# A nanobody against a helix-turn-helix protein

The surface covered by this nanobody combines an extended N-terminal segment, a helix rich in glutamate, and a second helix with the turn that leads into it. Aromatic and aliphatic side chains lie here beside charged ones. The target is a helix-turn-helix domain-containing protein from Pseudomonadota.

Target sequence: MNKATSAEVFPPGEFLREELEARHWTQTELAGIIGCPVRIINKIILGKKSITQKIAIQLGESLGTGPEVWMNLESQFQFSKHAVLASDHR

Starting nanobody (VHH): EVKLVESGGGLVQPGGSLRLSCAASGSTSRIYFMGWYRQTPGKQRDLVADISRSGRTRYGDSVKGRFTISRDNTKNTVYLQMNSLKPEDTAVYYCYGFDLLLGNYWGQGTQVTVSS

Co-folded model of the target and the binder:
């Protein structure tokens, strides 16, 4: 494997929550900065909504990370979710 | 660049305790998670515990209730208190850090041996 991974990977919303806490931003403030409904930010943070390419671009610009980190986190999460679901039936 | 330095490993009898420490140095303001994985020969590396910058914790099922992770953000140091140690806990314990932009960082590993 290219990197060591755990069997349990955090949803991308956990990284977003940590970033907001480090910046002392509310979800409402982030929603205003990127121009989306706060409900969308909340669902992403709760793990109820995936980060789309559009949202990744908006997050990357507002947080200064670039969009690719958010897409990569989402992809790693989806891959680990499928791997966990399949592990008992391999 | 981030460097992780582990300490606290060693030999202990079953039922004993050890405390591992891992200090991060370098550009550390963005380390989201710090923690510990362990590996026995011939097996994959397994999560032992990790803790976020804000104090949110995860534990592997086999150590829950026996191990406690804590973090001192002012020192960029994570601690693992290991109680009620069993022979099955024998492994190399790797300090782990995750940075949002730079990815995963691993320590050199410290041997923990639980044996009579």
């Amino acid at each position: 494997m290219n990197k060591a991974t755990s069997a349990e990977v955090f949803p991308p919303g956990e990284f977003l929550r940590e970033e907001l806490e480090a910046r002392h931003w509310t979800q409402t403030e982030l929603a205003g900065i990127i121009g989306c409904p706060v409900r969308i930010i909340n669902k992403i943070i709760l793990g109820k909504k995936s980060i789309t390419q559009k949202i990744a671009i908006q997050l990357g610009e507002s947080l200064g990370t670039g969009p690719e980190v958010w897409m990569n986190l989402e992809s790693q999460f989806q891959f680990s979710k499928h791997a966990v679901l399949a592990s008992d039936h391999r | 660049e981030v460097k992780l330095v582990e300490s606290g490993g060693g030999l202990v009898q079953p039922g004993g305790s050890l405390r591992l420490s891992c200090a991060a140095s370098g550009s550390t303001s963005r380390i989201y998670f710090m923690g510990w994985y362990r590996q026995t020969p011939g097996k994959q590396r397994d999560l032992v515990a990790d803790i976020s910058r804000s104090g949110r914790t995860r534990y592997g099922d086999s150590v829950k209730g026996r191990f406690t992770i804590s973090r001192d953000n002012t020192k960029n140091t994570v601690y693992l208190q290991m109680n009620s140690l069993k022979p099955e806990d024998t492994a190399v314990y790797y300090c782990y850090g995750f940075d949002l932009l730079l990815g995963n960082y691993w320590g050199q590993g410290t041997q923990v041996t639980v044996s009579s």

Residues are numbered sequentially along each chain, without an antibody numbering scheme. Nothing here has been measured: structures and effects on binding are all model predictions. Each trial alters the template, the best design so far, and is compared with it. The starting nanobody cannot be placed on the target with confidence.

## The CDR loops and the acidic helix

Trial 1 makes the change Y32S in CDR1, where Tyr32 has no reliable contacts to describe. Computed binding stays about level, and the template is kept. Ser32 is modelled against target Glu18, but without a dependable starting pose this contact explains little.

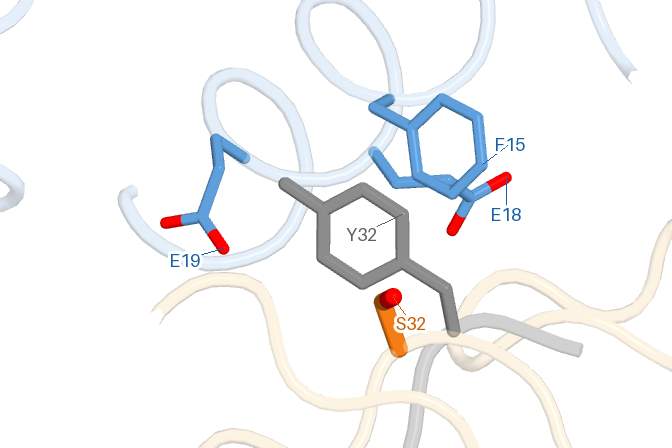
Y32S beside target Phe15, Glu18 and Glu19, with the old side chain in gray, the new one in orange and target residues in blue. Here and below, any dashes link polar atoms that lie close in one sampled model; the discussion ignores those that don't recur across predictions.

Trial 2 combines Y59L in CDR2 with F98W in CDR3, again with no known partners for the old residues. Computed binding goes up, and both changes enter the template. Trp98 lies against target Val9, Phe10 and Phe15, whereas Leu59 makes no lasting contact. The broad indole may anchor the binder on this hydrophobic patch, although this trial cannot separate the two changes.

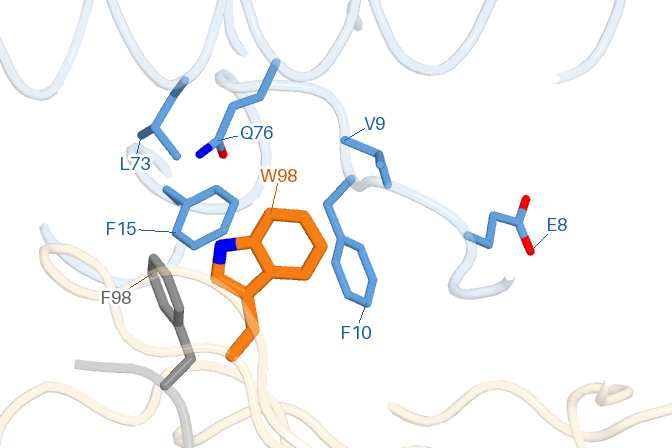
F98W among target Val9, Phe10, Phe15 and Leu73.

Trial 3 introduces F33I and R53G. In CDR1, Phe33 touches target Phe10, Glu14, Phe15 and Glu18, while Arg53 in CDR2 has a backbone hydrogen bond to that same Glu18. The pair sends computed binding down, and the pose becomes uncertain. Lost aromatic surface or a loop loosened by glycine could be responsible.

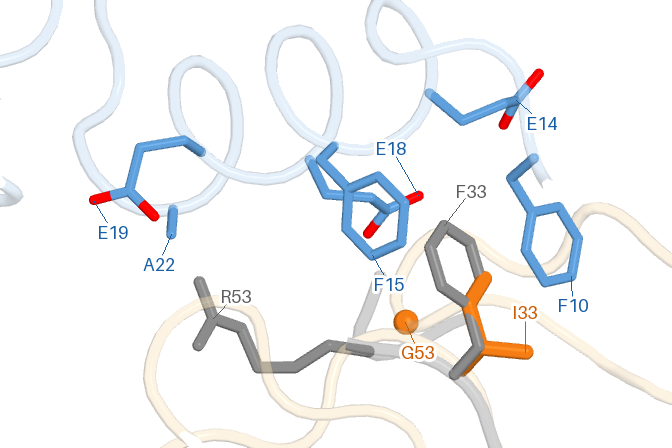
F33I and R53G near target Phe10, Glu14, Phe15 and Glu18.

In trial 4, S52G removes a CDR2 side chain that rests on target Glu18 and hydrogen-bonds to it. Computed binding goes down, and no reliable placement remains. Glycine offers the carboxylate no hydroxyl and adds flexibility, and either effect may matter.

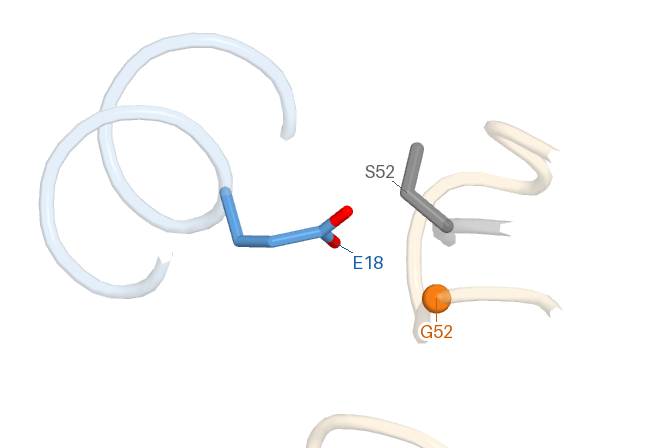
S52G beside target Glu18.

Trial 5 changes two CDR2 arginines, through R56Q and R58Y. Arg56 forms salt bridges with target Glu14 and Glu18 while lying against the like-charged Arg17; Arg58 pairs with target Glu8 and touches Phe10. With these changes computed binding goes down, leaving the complex poorly defined. Removing positive charge opposite an acidic surface is a plausible cause.

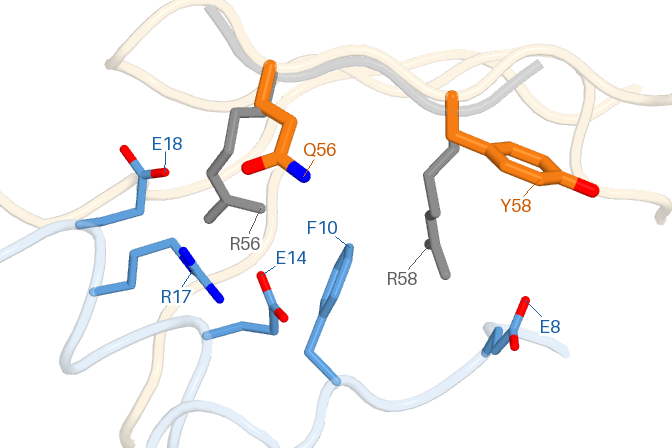
R56Q and R58Y, laid onto the earlier design's pose, near target Glu8, Phe10, Glu14 and Glu18.

## Around the target's phenylalanines

Trial 6 joins Y32A to L100Y and L101D in CDR3. Tyr32 contacts target Phe15 and Glu18 and hydrogen-bonds to Glu19. Both leucines touch target Val69, and Leu100 also reaches target Phe15. Computed binding goes down, with no trustworthy pose to inspect. An aspartate may be poorly suited to a hydrophobic patch bordered by acids, but any of the three changes could contribute.

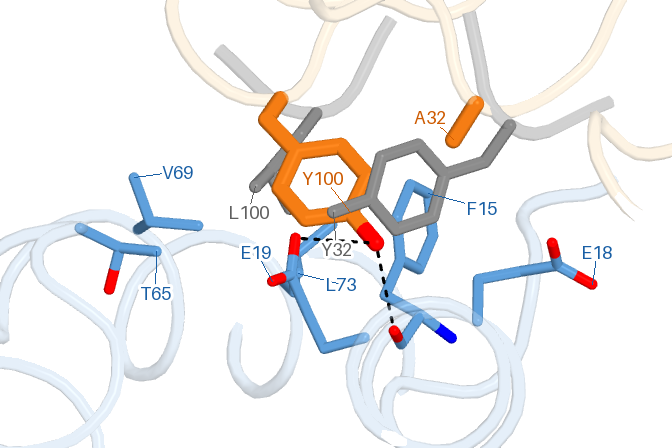
L100Y and Y32A with target Phe15, Glu18, Glu19 and Val69.

Trial 7 tests S52T and R53L, at two binder positions that hydrogen-bond to target Glu18. The result is a fall in computed binding and an unresolved pose. Threonine retains a hydroxyl, so its added methyl group or the loss of the neighbouring positive charge may be at fault.

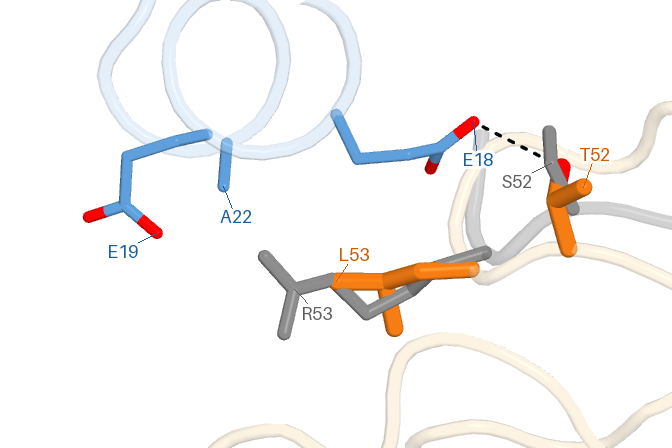
R53L and S52T near target Glu18, Glu19 and Ala22.

Trial 8 makes W98F alone, shrinking the ring that covers target Val9, Phe10 and Phe15. Computed binding goes down, and the nanobody no longer settles into a clear position. Because binder Leu59 remains, this isolates the value of Trp98 in this template, probably as a broad hydrophobic anchor.

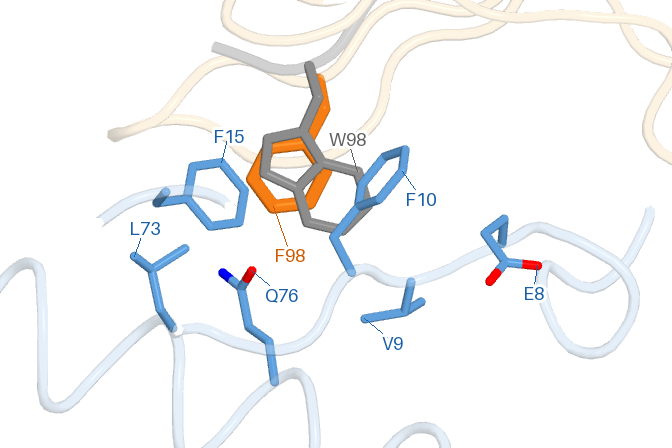
W98F among target Val9, Phe10, Phe15 and Leu73.

Trial 9 applies Y32S to a tyrosine that now lies on target Phe15 and Glu18 and hydrogen-bonds to Glu19. Computed binding goes up, and the change is carried forward. Ser32 still touches target Phe15. In CDR3, Trp98, Leu100 and Leu101 gain contacts with target Leu73, Glu19 and Thr65 respectively, while links to target Ala7 and Glu8 are lost. The smaller residue may let CDR3 settle closer to the helices. A change that is neutral in the starting design can thus help once a pose is established.

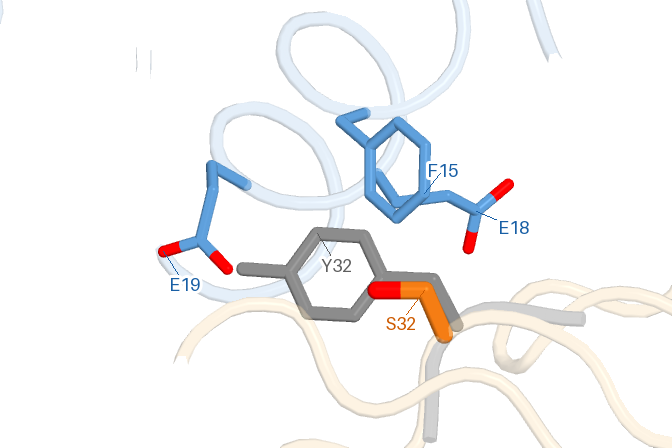
Y32S beside target Phe15, Glu18 and Glu19.

Trial 10 combines R30L, R56S and Y96F. Arg30 in CDR1 forms a salt bridge with target Glu19, close to Arg23. Binder Arg56 pairs with target Glu14 and Glu18, and Tyr96 in CDR3 only grazes target Glu8 and Phe10. Computed binding moves down. In a shifted pose, the three new residues make little or no contact. Binder Arg53 picks up salt bridges to target Glu18 and Glu19, apparently too little to replace those lost.

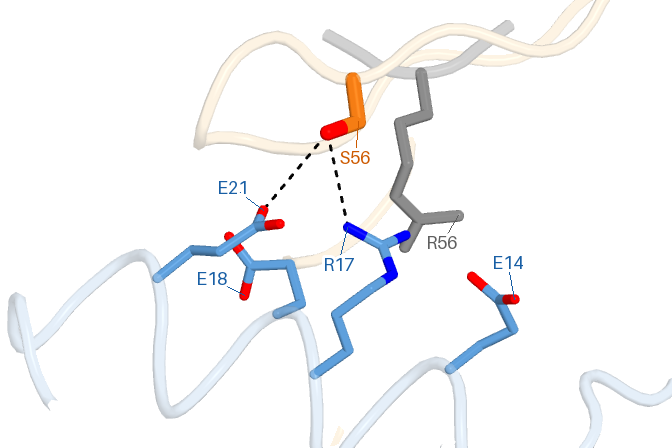
R56S near target Glu14, Arg17, Glu18 and Glu21.

Trial 11 pairs S52N with W98F. Ser52 hydrogen-bonds to target Glu18, and Trp98 spans target Glu8, Val9, Phe10, Phe15 and Leu73. Together the changes take computed binding down. The binder moves, Asn52 bonds to target Glu14 instead, and Phe98 retains only target Phe15. Reduced hydrophobic coverage is a likely cost, though binder Ser54 also loses its hydrogen bonds to target Glu18.

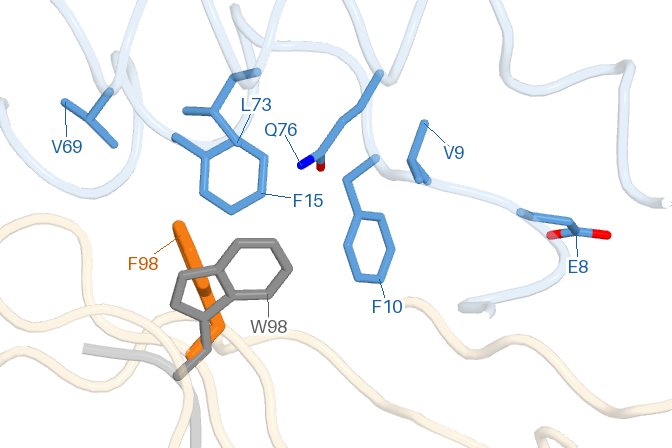
W98F with target Val9, Phe10, Phe15, Val69 and Leu73.

## CDR3, the turn and the second helix

Trial 12 brings together F33I, S52N and L101Y. Phe33 covers target Phe10, Glu14, Phe15 and Glu18; Ser52 bonds to target Glu18; and Leu101 touches target Thr65. Computed binding goes up, and all three changes join the template.

The pose shifts. Ile33 keeps both target phenylalanines, and Asn52 touches target Phe10 and bonds to Glu14. Tyr101 lies along target Glu19, Gly64 and Thr65, with hydrogen bonds to Glu19, Arg23 and the backbone of Leu63. A ring tipped with a hydroxyl that can both donate and accept seems well suited to this polar edge, although its share of the gain is not isolated.

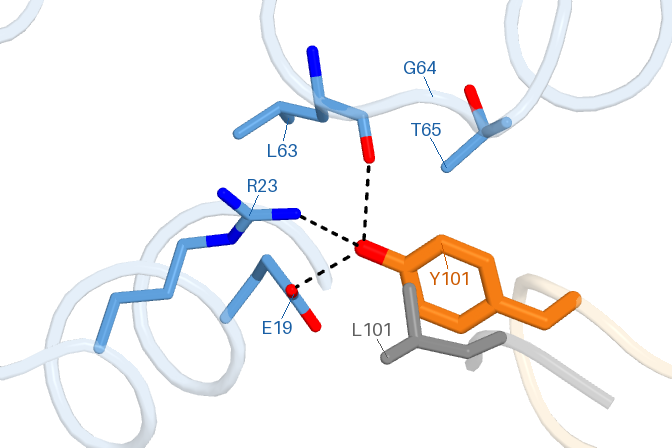
L101Y, with the old binder laid onto the new pose, near target Glu19, Arg23, Leu63, Gly64 and Thr65.

Trial 13 makes S32R, W98F and Y101H. Ser32 touches target Phe15 and bonds to Glu18, Trp98 sits on target Phe15, Val69 and Leu73, and Tyr101 holds the network just described. Computed binding goes down sharply. Arg32 gains a salt bridge to target Glu19 and Phe98 keeps the same partners, but His101 touches only target Thr65. Histidine is probably too short to reproduce the tyrosine's bonds, and bulk at binder position 32 may add to the cost.

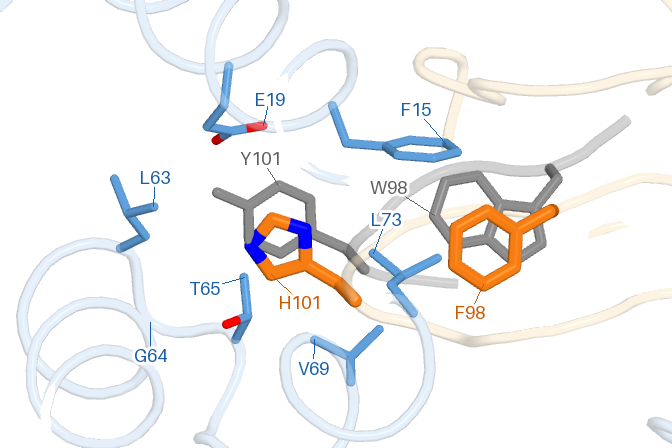
Y101H and W98F with target Phe15, Glu19, Thr65, Val69 and Leu73.

In trial 14, R58Q replaces an arginine resting on target Phe10, and Y101R replaces the tyrosine linking target Glu19, Arg23 and Leu63. Computed binding drops. The pose moves, Gln58 merely brushes the target, and binder Arg30 loses its salt bridge. Arg101 still bonds to the backbone of target Leu63 but lies near target Arg23, where repulsion may work against it.

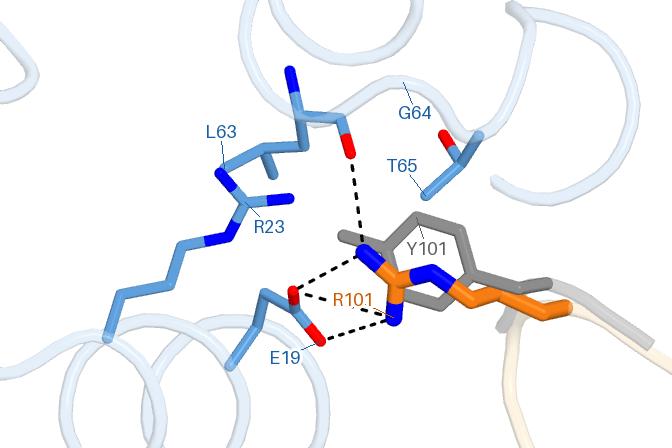
Y101R beside target Glu19, Arg23 and Leu63.

Trial 15 applies W98F by itself, with the indole lying on target Phe15, Val69 and Leu73. This time computed binding goes up, and Phe98 enters the template. It keeps all three partners, while binder Arg58 gains target Val9 and binder Asp50 and Arg56 lose contact with target Phe10 and Pro11 respectively.

These contacts do not clearly explain the gain. The smaller ring may fit better in the pose adopted in trial 12, whereas the earlier pose favors tryptophan. The result also suggests that the loss in trial 13 involves S32R, Y101H or both.

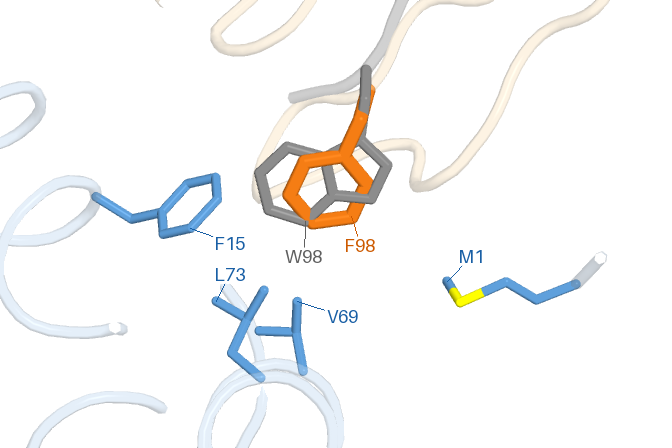
W98F among target Met1, Phe15, Val69 and Leu73.

## The hydrophobic patch and its rim

Trial 16 combines R56N, T57W and L100F. Arg56 lies on target Phe10 and pairs with Glu14, Thr57 in CDR2 scarcely reaches target Phe10, and Leu100 contacts target Glu19, Val69 and Trp70. Computed binding goes far down. Asn56 and Trp57 make only glancing contact. Phe100 spreads across more of the hydrophobic patch, yet Phe98 loses target Leu73 and Tyr101 loses its bond to target Leu63. Crowding within CDR3 and the missing salt bridge are both plausible causes.

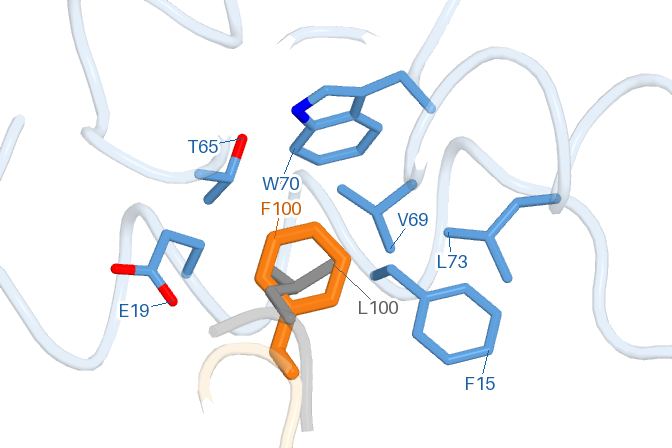
L100F with target Phe15, Thr65, Val69, Trp70 and Leu73.

Trial 17 tests I33W and T57V. Ile33 rests on target Phe10 and Phe15, while Thr57 is at the fringe of the interface. A large fall in computed binding follows. Trp33 meets the same phenylalanines, and Val57 has no stable partner. However, binder Ser32 loses target Phe15, and binder Asn52 and Arg56 lose target Phe10, suggesting that the indole displaces its neighbours.

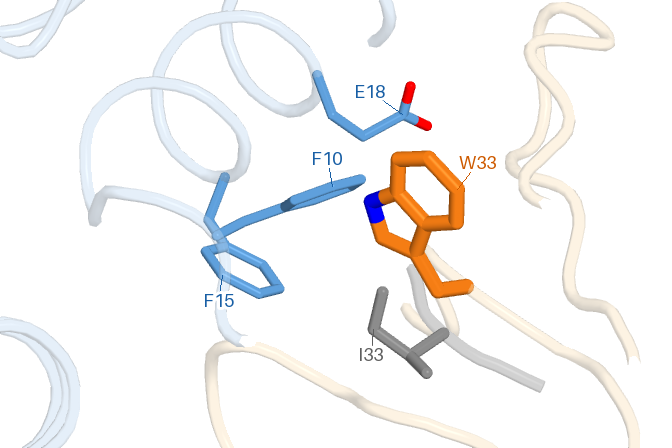
I33W beside target Phe10, Phe15 and Glu18.

Trial 18 introduces R58Y, F98W and Y101H. Arg58 runs along target Glu8, Val9 and Phe10, bonding to the Glu8 backbone. Phe98 covers target Phe15, Val69 and Leu73, and Tyr101 connects the acidic helix with the turn. Computed binding goes down steeply. Trp98 keeps the same partners, but Tyr58 finds no steady contact and His101 retains only target Glu19. Each change may contribute: two give up hydrogen bonds, and the other reverses trial 15.

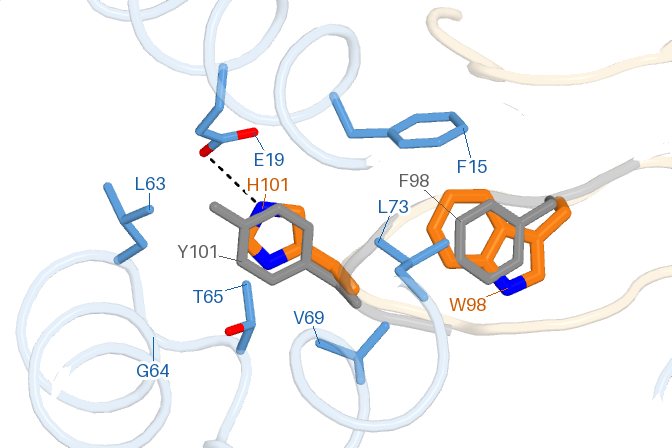
Y101H and F98W with target Phe15, Glu19, Leu63, Val69 and Leu73.

Trial 19 makes R30K, L100A and N104E. Arg30 pairs with target Glu19, Leu100 touches target Glu19, Val69 and Trp70, and Asn104 in CDR3 has no regular partner. Computed binding goes down by a wide margin, and the binder cannot be placed reliably. Alanine may leave a hydrophobic gap and glutamate may be repelled by the acidic surface, but there are no contacts to confirm either idea.

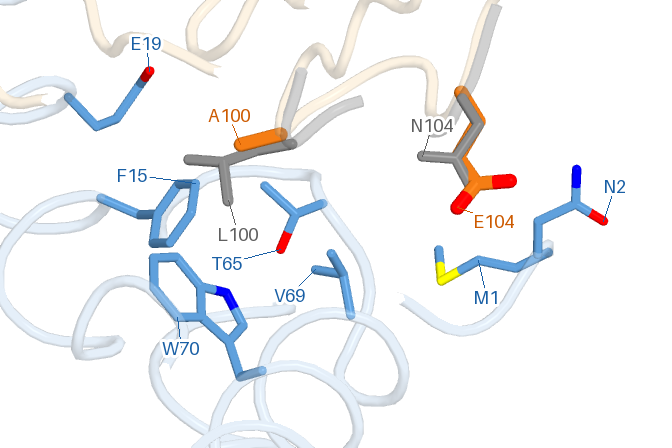
L100A and N104E, laid onto the earlier design's pose, near target Asn2, Glu19, Val69 and Trp70.

## The interface as a whole

The best design is the template from trial 15, which carries Y32S, F33I, S52N, Y59L and L101Y, with position 98 back at its original phenylalanine. Its computed binding is far above that of the start, and its interface is predicted with confidence.

Final nanobody: EVKLVESGGGLVQPGGSLRLSCAASGSTSRISIMGWYRQTPGKQRDLVADINRSGRTRLGDSVKGRFTISRDNTKNTVYLQMNSLKPEDTAVYYCYGFDLYLGNYWGQGTQVTVSS

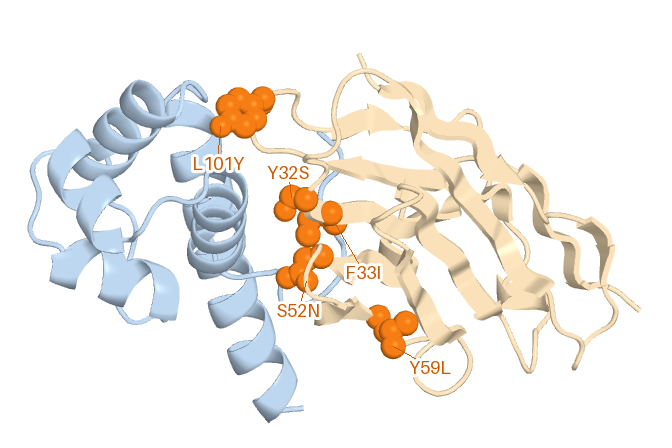
The final complex, with the target in pale blue, the binder in pale orange and side chains that differ from the start as orange spheres.

The predictions favor a hydrophobic centre of moderate bulk. Binder Ile33, Phe98 and Leu100 together cover target Phe10, Phe15, Val69, Trp70 and Leu73, with a small serine at binder position 32 beside them. The preferred ring at position 98 depends on its surroundings, so it is worth retesting whenever the pose moves.

Around that centre, the predictions favor binder Tyr101 for its hydrogen bonds to target Glu19, Arg23 and Leu63, and arginines at 30 and 56 opposite target Glu19 and Glu14. Binder Arg53 meets target Glu18, while Asn52 and Arg58 lie on the N-terminal segment, which framework residues also touch.

Designs fare worse in the predictions when they remove these arginines, put glycine into CDR2, add acidic residues to CDR3, replace Leu100 or Tyr101, or place tryptophan at 33. Most of those changes come in combinations, so the overall pattern is firmer than the case against any single one.